Q: The target is bacterial peptide deformylase, with this sequence: MQLTENKKTMIAQLGQPVLKQKALVVEDILADECQNLIKDMMSIVEKAGGVGIAAPQIHHSLRIFIMCSKPNTRYPDAPLMTPTAIINPEIIAASEEIEKGWEGCLSVPSMRGLVPRHQTVTVKYHDAQGLEHENVFTGFIARIFQHEIDHLDGLTFIDRLESMEDLVSESYWYANYATA

The starting design is this 73-residue minibinder: HRKYRRFSAKEILKAMMKILKREYKKNPGNKTLFREIRRELLNAANQFGLSKEEKKEFRKELNEFVKKIKKSQ

Modelled complex:
């Protein structure tokens, strides 16, 4: 009982196989197990104060992530959005323009990286009600989308760094970058 | 399609050790930040999906690295 509950809430850590796998397509979005997983993911990311989370990070190898951008101490200029479940996502176009930005995630504890991402992405996905969307995202929200879809393909933000010189500790980041 | 390179957790932790040396060189009087970065590395090593042997080796490497950094003063 205790081990089962701990496994359910444990965040998968860098080096674990589930973070290296290509996640499976969700076949039945409206099924109870999918809906319960979405609720769990919403709760976990909110409690952690995060701007996104992918299902592989909680040991579910499924093509689901949450985006929930909001201003916070790490990202004071982050745009506010309604927490949104993104299911079976696809990037169908991306801008040539690239922007470097600081990223971190729950699966790479105590570290941040300066990561190049496309400034704009055109995407397709299904929502939690099973409805299909095609949207264009820019800036920080586009960064979240690209960060989280990478988790579904077995990648973390570390894999997108141009150089290990762009990887820093969180304490170093606060001391040198966050206060500027 | 942007290219990527996979790094092992061990490679990442070793890169983080270099950050500890960089902080020491940049801010030699900031003992608090040095200790915080060291603690962050130890916590990351405990939380990563490394084998028990890999975690033990990393801790040993970090301790020896810190001794070297302190001796260079």
């Amino acid at each position: 009982m205790q081990l089962t509950e701990n496994k359910k809430t444990m965040i998968a850590q860098l080096g674990q196989p589930v973070l290296k796998q290509k996640a499976l397509v969700v076949e039945d979005i409206l099924a109870d197990e999918c809906q319960n997983l979405i609720k769990d993911m919403m709760s976990i990311v909110e409690k952690a104060g995060g701007v996104g989370i992918a299902a592989p990070q909680i040991h579910h190898s499924l093509r689901i992530f949450i985006m929930c951008s909001k201003p916070n101490t790490r990202y004071p200029d982050a745009p506010l959005m309604t927490p949104t479940a993104i299911i079976n996502p696809e990037i169908i176009a991306a801008s040539e323009e690239i922007e470097k930005g600081w990223e971190g995630c729950l699966s790479v504890p105590s570290m941040r990286g300066l990561v190049p991402r496309h400034q704009t992405v055109t995407v397709k996905y299904h929502d939690a009600q099973g409805l299909e969307h095609e949207n264009v995202f820019t800036g920080f929200i586009a960064r979240i989308f690209q960060h989280e879809i990478d988790h579904l393909d077995g990648l973390t933000f570390i894999d997108r760094l141009e150089s290990m010189e762009d990887l820093v500790s969180e304490s170093y980041w606060y001391a040198n970058y966050a206060t500027a | 399609h942007r290219k990527y390179r996979r790094f092992s957790a061990k490679e990442i932790l070793k890169a983080m050790m270099k950050i500890l040396k960089r902080e020491y060189k940049k801010n030699p009087g900031n003992k608090t930040l040095f200790r915080e970065i060291r603690r962050e590395l130890l916590n990351a090593a405990n939380q990563f999906g490394l084998s028990k042997e890999e975690k033990k080796e990393f801790r040993k490497e970090l301790n020896e690295f810190v001794k070297k950094i302190k001796k260079s003063q």

How does it sit on the target?

A: All structures and rankings here come from computer prediction, with nothing measured experimentally. The binder's opening loop runs along the target, with R5 bonding backbone to backbone with target D159. F7 and the first helix's I12, A15, M16 and I19 cover a largely hydrophobic patch formed by target L14, M111, I158, M164, L167, V168 and Y172. On the second helix, E40 hydrogen-bonds to target S169 and S171. Just beyond that helix, F48 and G49 meet target L14.

Q: What does A15G+L33Y do?

A: It ranks worse, so the starting design stays. In the first helix, glycine removes the methyl group that rests against target M164, and is generally a poor helix former. In the second, leucine fits against target S171 and A175, whereas the larger tyrosine only skims that area. Either substitution could be responsible.

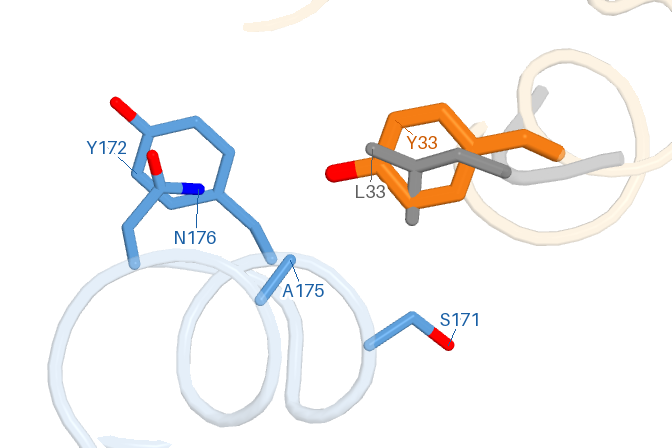
L33Y beside target S171, Y172, A175 and N176, with the old side chain gray, the new one orange and target residues blue. Here and below, any dashes link polar atoms that lie close in one sampled model; the discussion ignores those that don't recur across predictions.

Q: What about E36L+Q47K, both in the second helix?

A: This mutant ranks better and becomes the best design so far. Position 36 just grazes target S171 with either side chain. K47 keeps glutamine's contact with target Q13 but lets go of P109. Elsewhere, binder R2 and K18 gain salt bridges to target D150 and E165. The local contacts offer no clear explanation, and neither substitution can be credited alone.

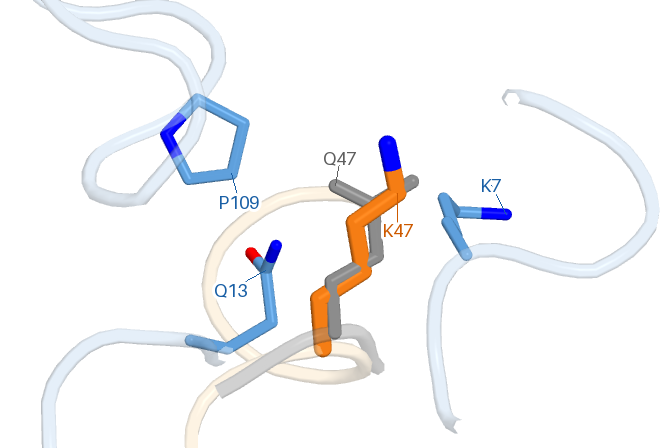
Q47K with target K7, Q13 and P109.

Q: How does N46Y fare on that background?

A: It ranks worse and is dropped. Neither asparagine nor tyrosine makes lasting contact with the target from this second-helix position. The salt bridges from binder R2 and K18 disappear while a few other contacts form, so any effect seems indirect.

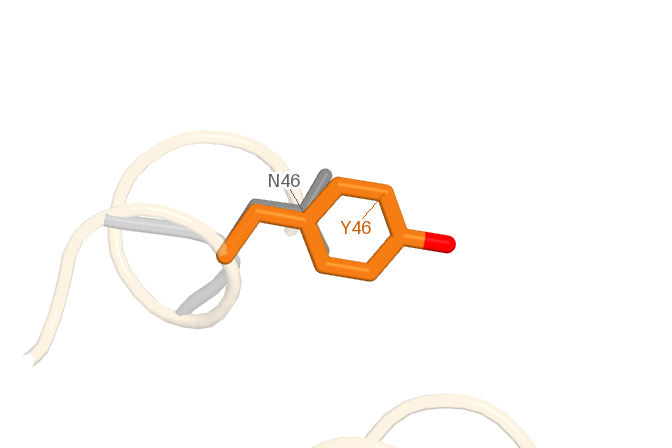
N46Y, with no target residue near enough to be drawn.

Q: And R22G+E23L, in the first helix?

A: That ranks far worse and is discarded. Binder R22 forms a salt bridge with target E165 and hydrogen-bonds to the backbone of E165 and L167, all of which glycine gives up. L23 still leans on target Y172 but cannot make glutamate's hydrogen bonds to S169. Losing these polar links probably hurts, and glycine may also loosen the helix.

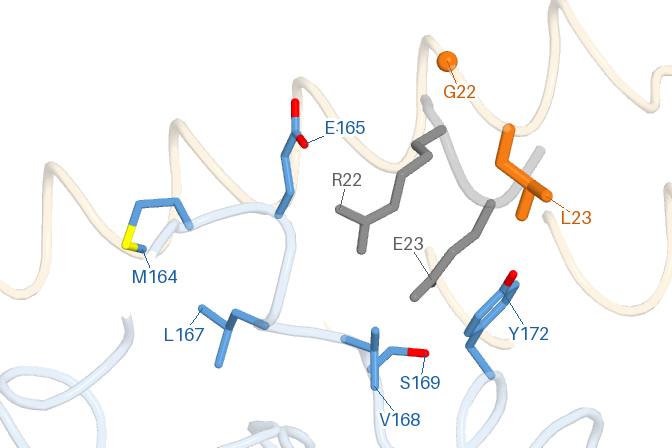
R22G+E23L with target M164, E165, L167, V168, S169 and Y172.

Q: What happens with F7Y, in the opening loop?

A: The ranking is about the same, and F7 stays. Both rings lie against target I158 and M164, and the backbone hydrogen bond to D159 survives. The added hydroxyl finds no partner on the target, which suggests that the ring is the useful part.

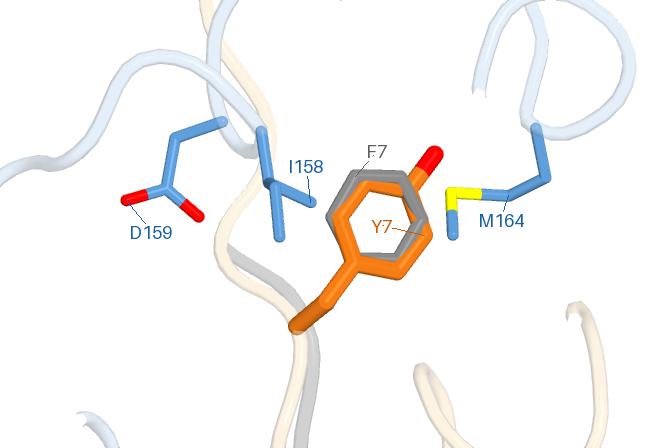
F7Y with target I158, D159 and M164.

Q: What comes of I12V, in the first helix?

A: It ranks better, making it the best design so far. In the design it replaces, I12 touches only target L14, whereas V12 reaches L14, M111 and I158. Binder A9 also settles against L14. Being one carbon smaller may let valine seat the helix more comfortably. Still, isoleucine makes those same contacts in the starting design, so they are not the whole explanation.

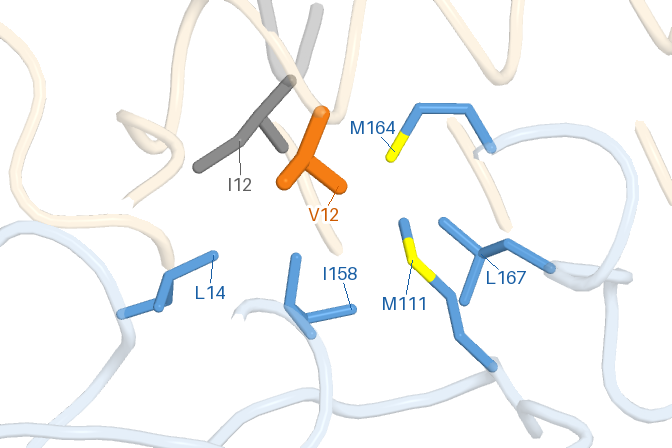
I12V with target L14, M111, I158, M164 and L167.

Q: How does K47R compare?

A: It ranks about level with the best design so far, so lysine is kept. Both side chains touch target Q13 and P109 here. Arginine adds a hydrogen bond to Q13 but brings its positive charge near target K8, and binder N43 loses its bond to target S110. These effects may cancel.

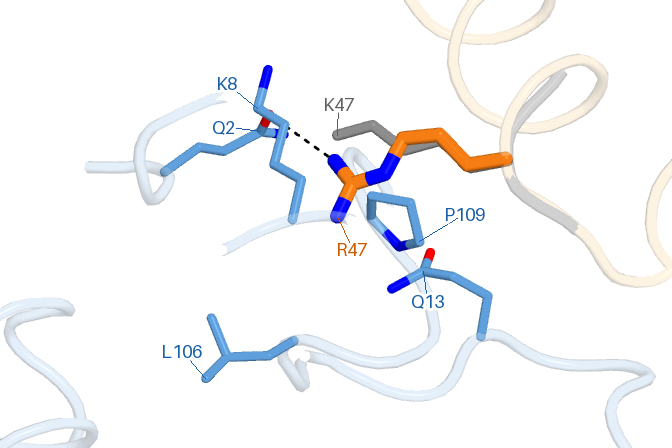
K47R with target Q2, K8, Q13, L106 and P109.

Q: What is the result of V12I+F48I?

A: The mutant ranks worse, and V12 and F48 remain. Restored to position 12, isoleucine again touches only target L14. After the second helix, F48 spreads across target L14, V108, P109 and M111, while I48 reaches just L14 and P109. Both positions thus lose M111. Since the pair undoes an earlier gain, the cost of removing the ring alone is uncertain.

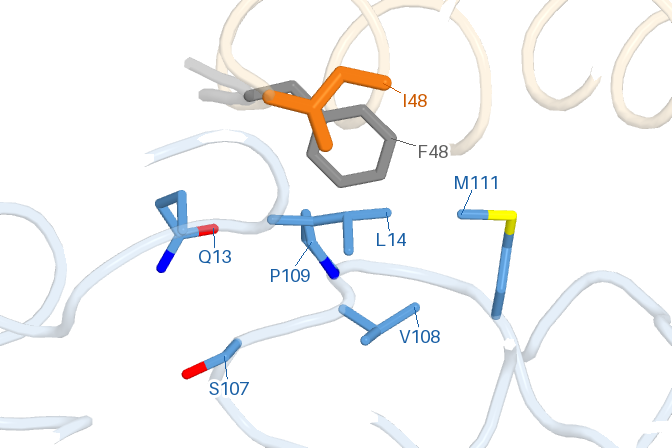
F48I with target Q13, L14, S107, V108, P109 and M111.

Q: What does K26R do in the first helix?

A: The ranking hardly moves, and the substitution is not kept. Lysine only brushes target Y172, whereas arginine hydrogen-bonds to it. A bond at the rim of the interface may add little because water competes for both partners.

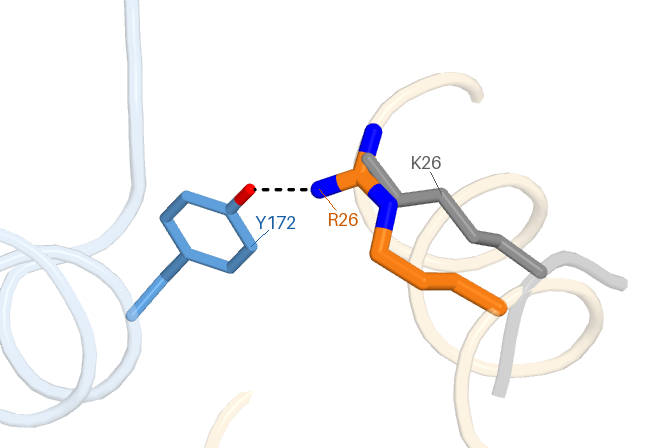
K26R with target Y172.

Q: And V12Y?

A: It ranks far worse, so valine stays. Tyrosine gives up valine's place among target L14, M111 and I158 and lies against M164 and L167 instead. Binder A9 also loses target L14. The ring is probably too bulky for this spot, consistent with valine ranking ahead of isoleucine.

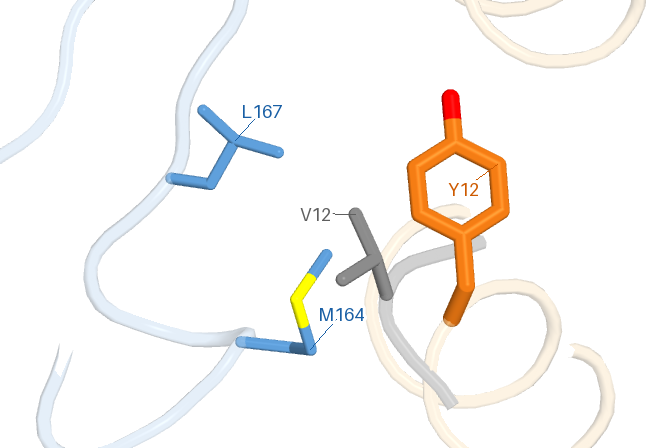
V12Y with target M164 and L167, the old binder overlaid on the new pose.

Q: How does F7Y+E40L turn out?

A: It ranks about the same and is set aside. Y7 again keeps the ring contacts with target I158 and M164. In the second helix, L40 trades glutamate's hydrogen bonds with target S169 and S171 for contact with M111, while still touching S110. Binder E23 now bonds to S169. That and the new hydrophobic contact may compensate, so E40's network appears replaceable.

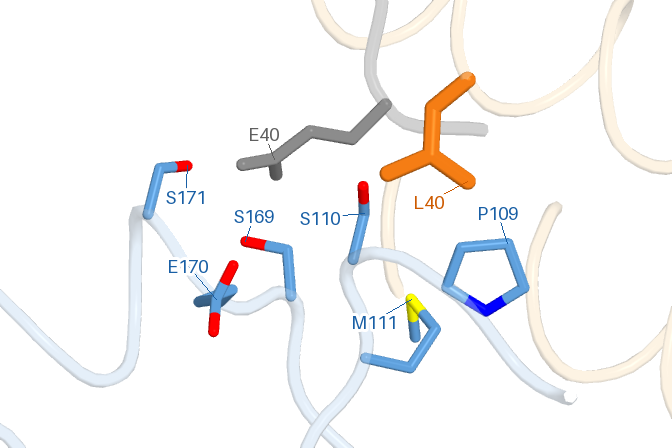
E40L with target P109, S110, M111, S169, E170 and S171.

Q: What about E23Y+N43D, one in each helix?

A: There is no real change in rank, and neither is adopted. Y23 rests against target Y172, as glutamate does. D43 loses asparagine's hydrogen bond to target S110 and only grazes it. Both positions seem tolerant, though opposing effects could be hidden within the pair.

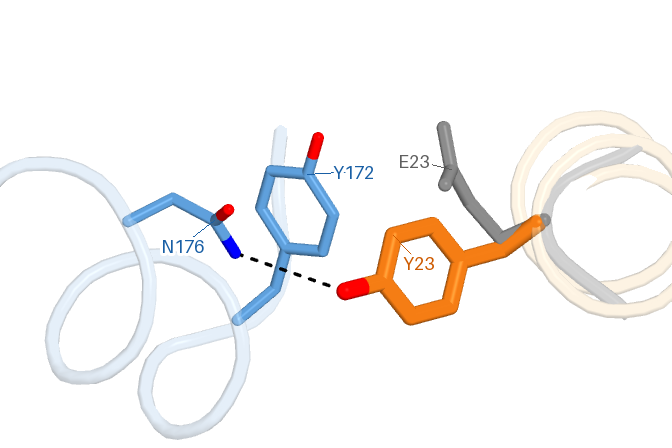
E23Y with target Y172 and N176.

Q: How about L33I+L36N, in the second helix?

A: This ranks about equal, so both leucines stay. L33 sits against target S171 and Y172, and L36 against S171. Their replacements make only glancing contact, I33 with Y172 and N36 with S171. Close contact at this edge apparently contributes little.

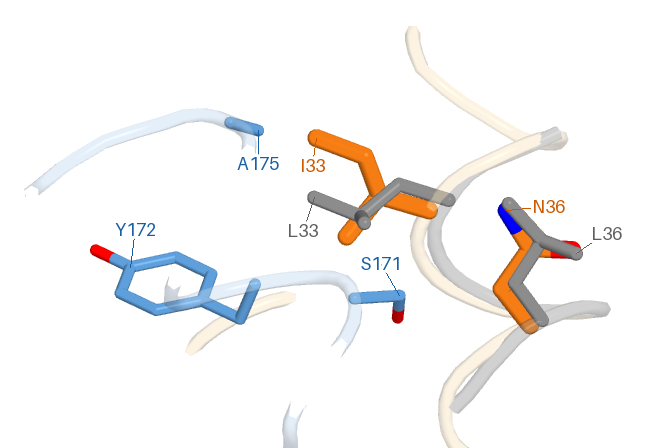
L33I+L36N with target S171, Y172 and A175.

Q: What does F7V+M16K do?

A: It ranks far worse and is not carried forward. The binder moves to a different position. F7's contacts with target I158 and M164 vanish, leaving V7 loosely near A93 through E96. M16 normally nestles among target M111, L167, V168 and S169, but K16 ends up against V136. Burying a charge in that hydrophobic patch would be costly, and valine covers less surface than a ring. Either or both could drive the move.

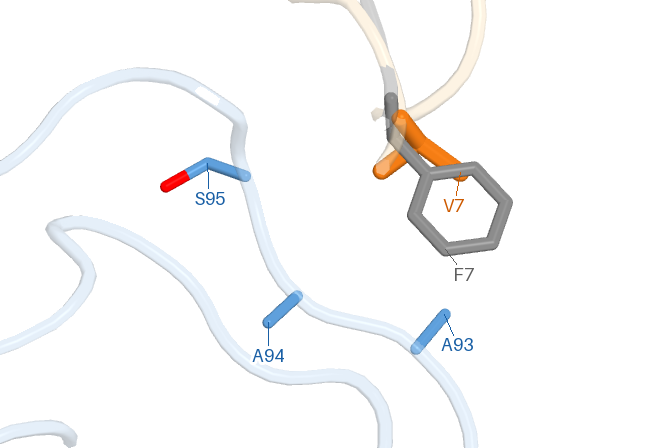
F7V with target A93, A94 and S95, the old binder overlaid on the new pose.

Q: What happens with R2F, in the opening loop?

A: Its rank is essentially unchanged, and R2 is retained. Arginine forms a salt bridge with target D150 and touches H118 and Q146, but also sits near the positive R117 and R160. Phenylalanine sheds both attraction and repulsion, lying against target I98, P116 and R117. The backbone bond to R160 persists, and the trade seems even.

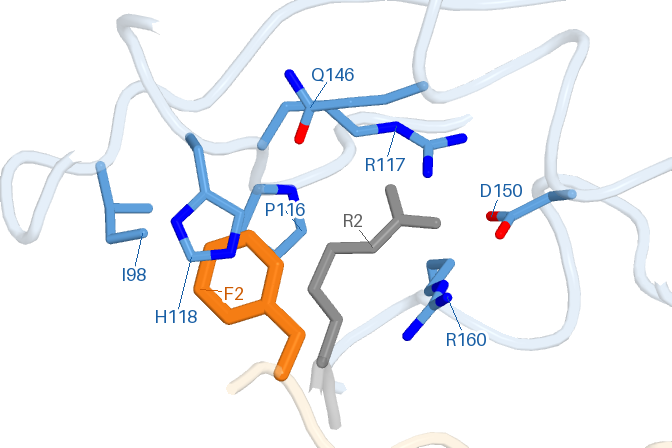
R2F with target I98, P116, R117, H118, Q146, D150 and R160.

Q: And R2K+R5K?

A: Again the ranking is about the same, so the arginines stay. K2 loses the salt bridge to target D150 and has only slight contact with R160, suggesting that R2's contacts are dispensable. K5 keeps the hydrogen bond to target D159, which joins the two backbones and needs no arginine side chain.

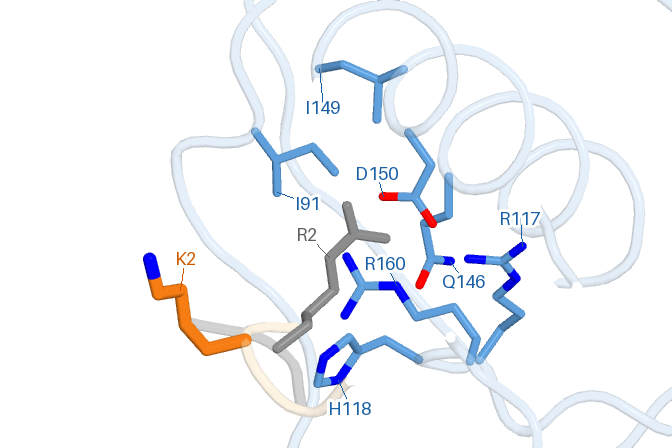
R2K with target I91, R117, H118, Q146, I149, D150 and R160.

Q: What does E11D+M16I do in the first helix?

A: It ranks better and takes over as the best design so far. E11 has no lasting target contact, and D11 just brushes target M164. I16 keeps methionine's contacts with target M111, L167, V168 and S169. Binder V12 now reaches target L167, and binder R6 and K18 form salt bridges with target D159 and E165, although some contacts with Y172 are lost. The stiffer, branched isoleucine may fit the patch more snugly, but its effect cannot be separated from that of D11.

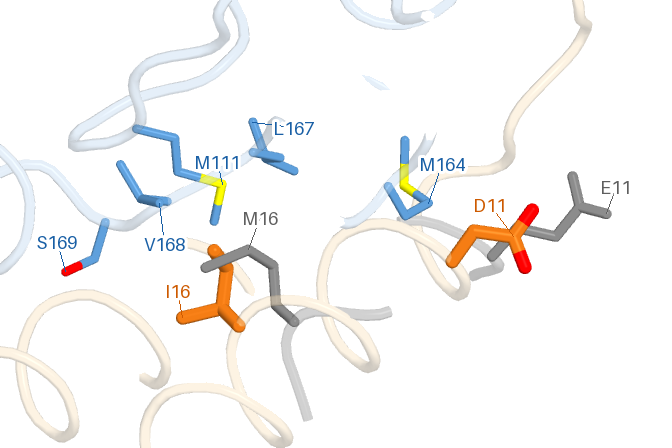
E11D+M16I with target M111, M164, L167, V168 and S169.

Q: Which design comes out best overall?

A: The one carrying E11D+I12V+M16I+E36L+Q47K. It ranks far better than the start, and its interface is predicted with confidence, though whether it really binds is unknown. Its sequence is: HRKYRRFSAKDVLKAIMKILKREYKKNPGNKTLFRLIRRELLNAANKFGLSKEEKKEFRKELNEFVKKIKKSQ

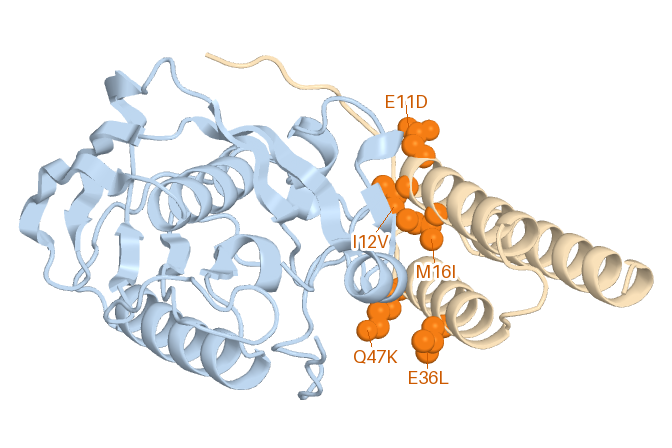
The whole final complex, with the target pale blue, the binder pale orange and side chains that differ from the start as orange spheres.

Q: What does this target want from a binder?

A: The predictions favor a close hydrophobic fit over target L14, M111, I158, M164, L167 and V168. The clearest preference is at binder position 12, where small valine beats isoleucine and tyrosine fares badly. Position 16 suits a nonpolar side chain such as isoleucine or methionine, and position 7 takes either phenylalanine or tyrosine. A15 and F48 look worth keeping, though each is changed only in a pair.

Around that core, the favored design has backbone hydrogen bonds from R5 and F7 to target D159 and from G49 to target L14, with R22 facing target E165. The K18 salt bridge to E165 comes and goes without tracking the ranking. Binder positions 2, 5, 23, 26, 36, 40, 43 and 47 tolerate some variation, and extra hydrogen bonds at the rim bring no clear gain.

The predictions argue against bulk at position 12 and tyrosine at 46. Less certainly, since the evidence comes from paired substitutions, they also disfavor a charge at 16, losing the ring at 7 or 48, and glycine in the first helix.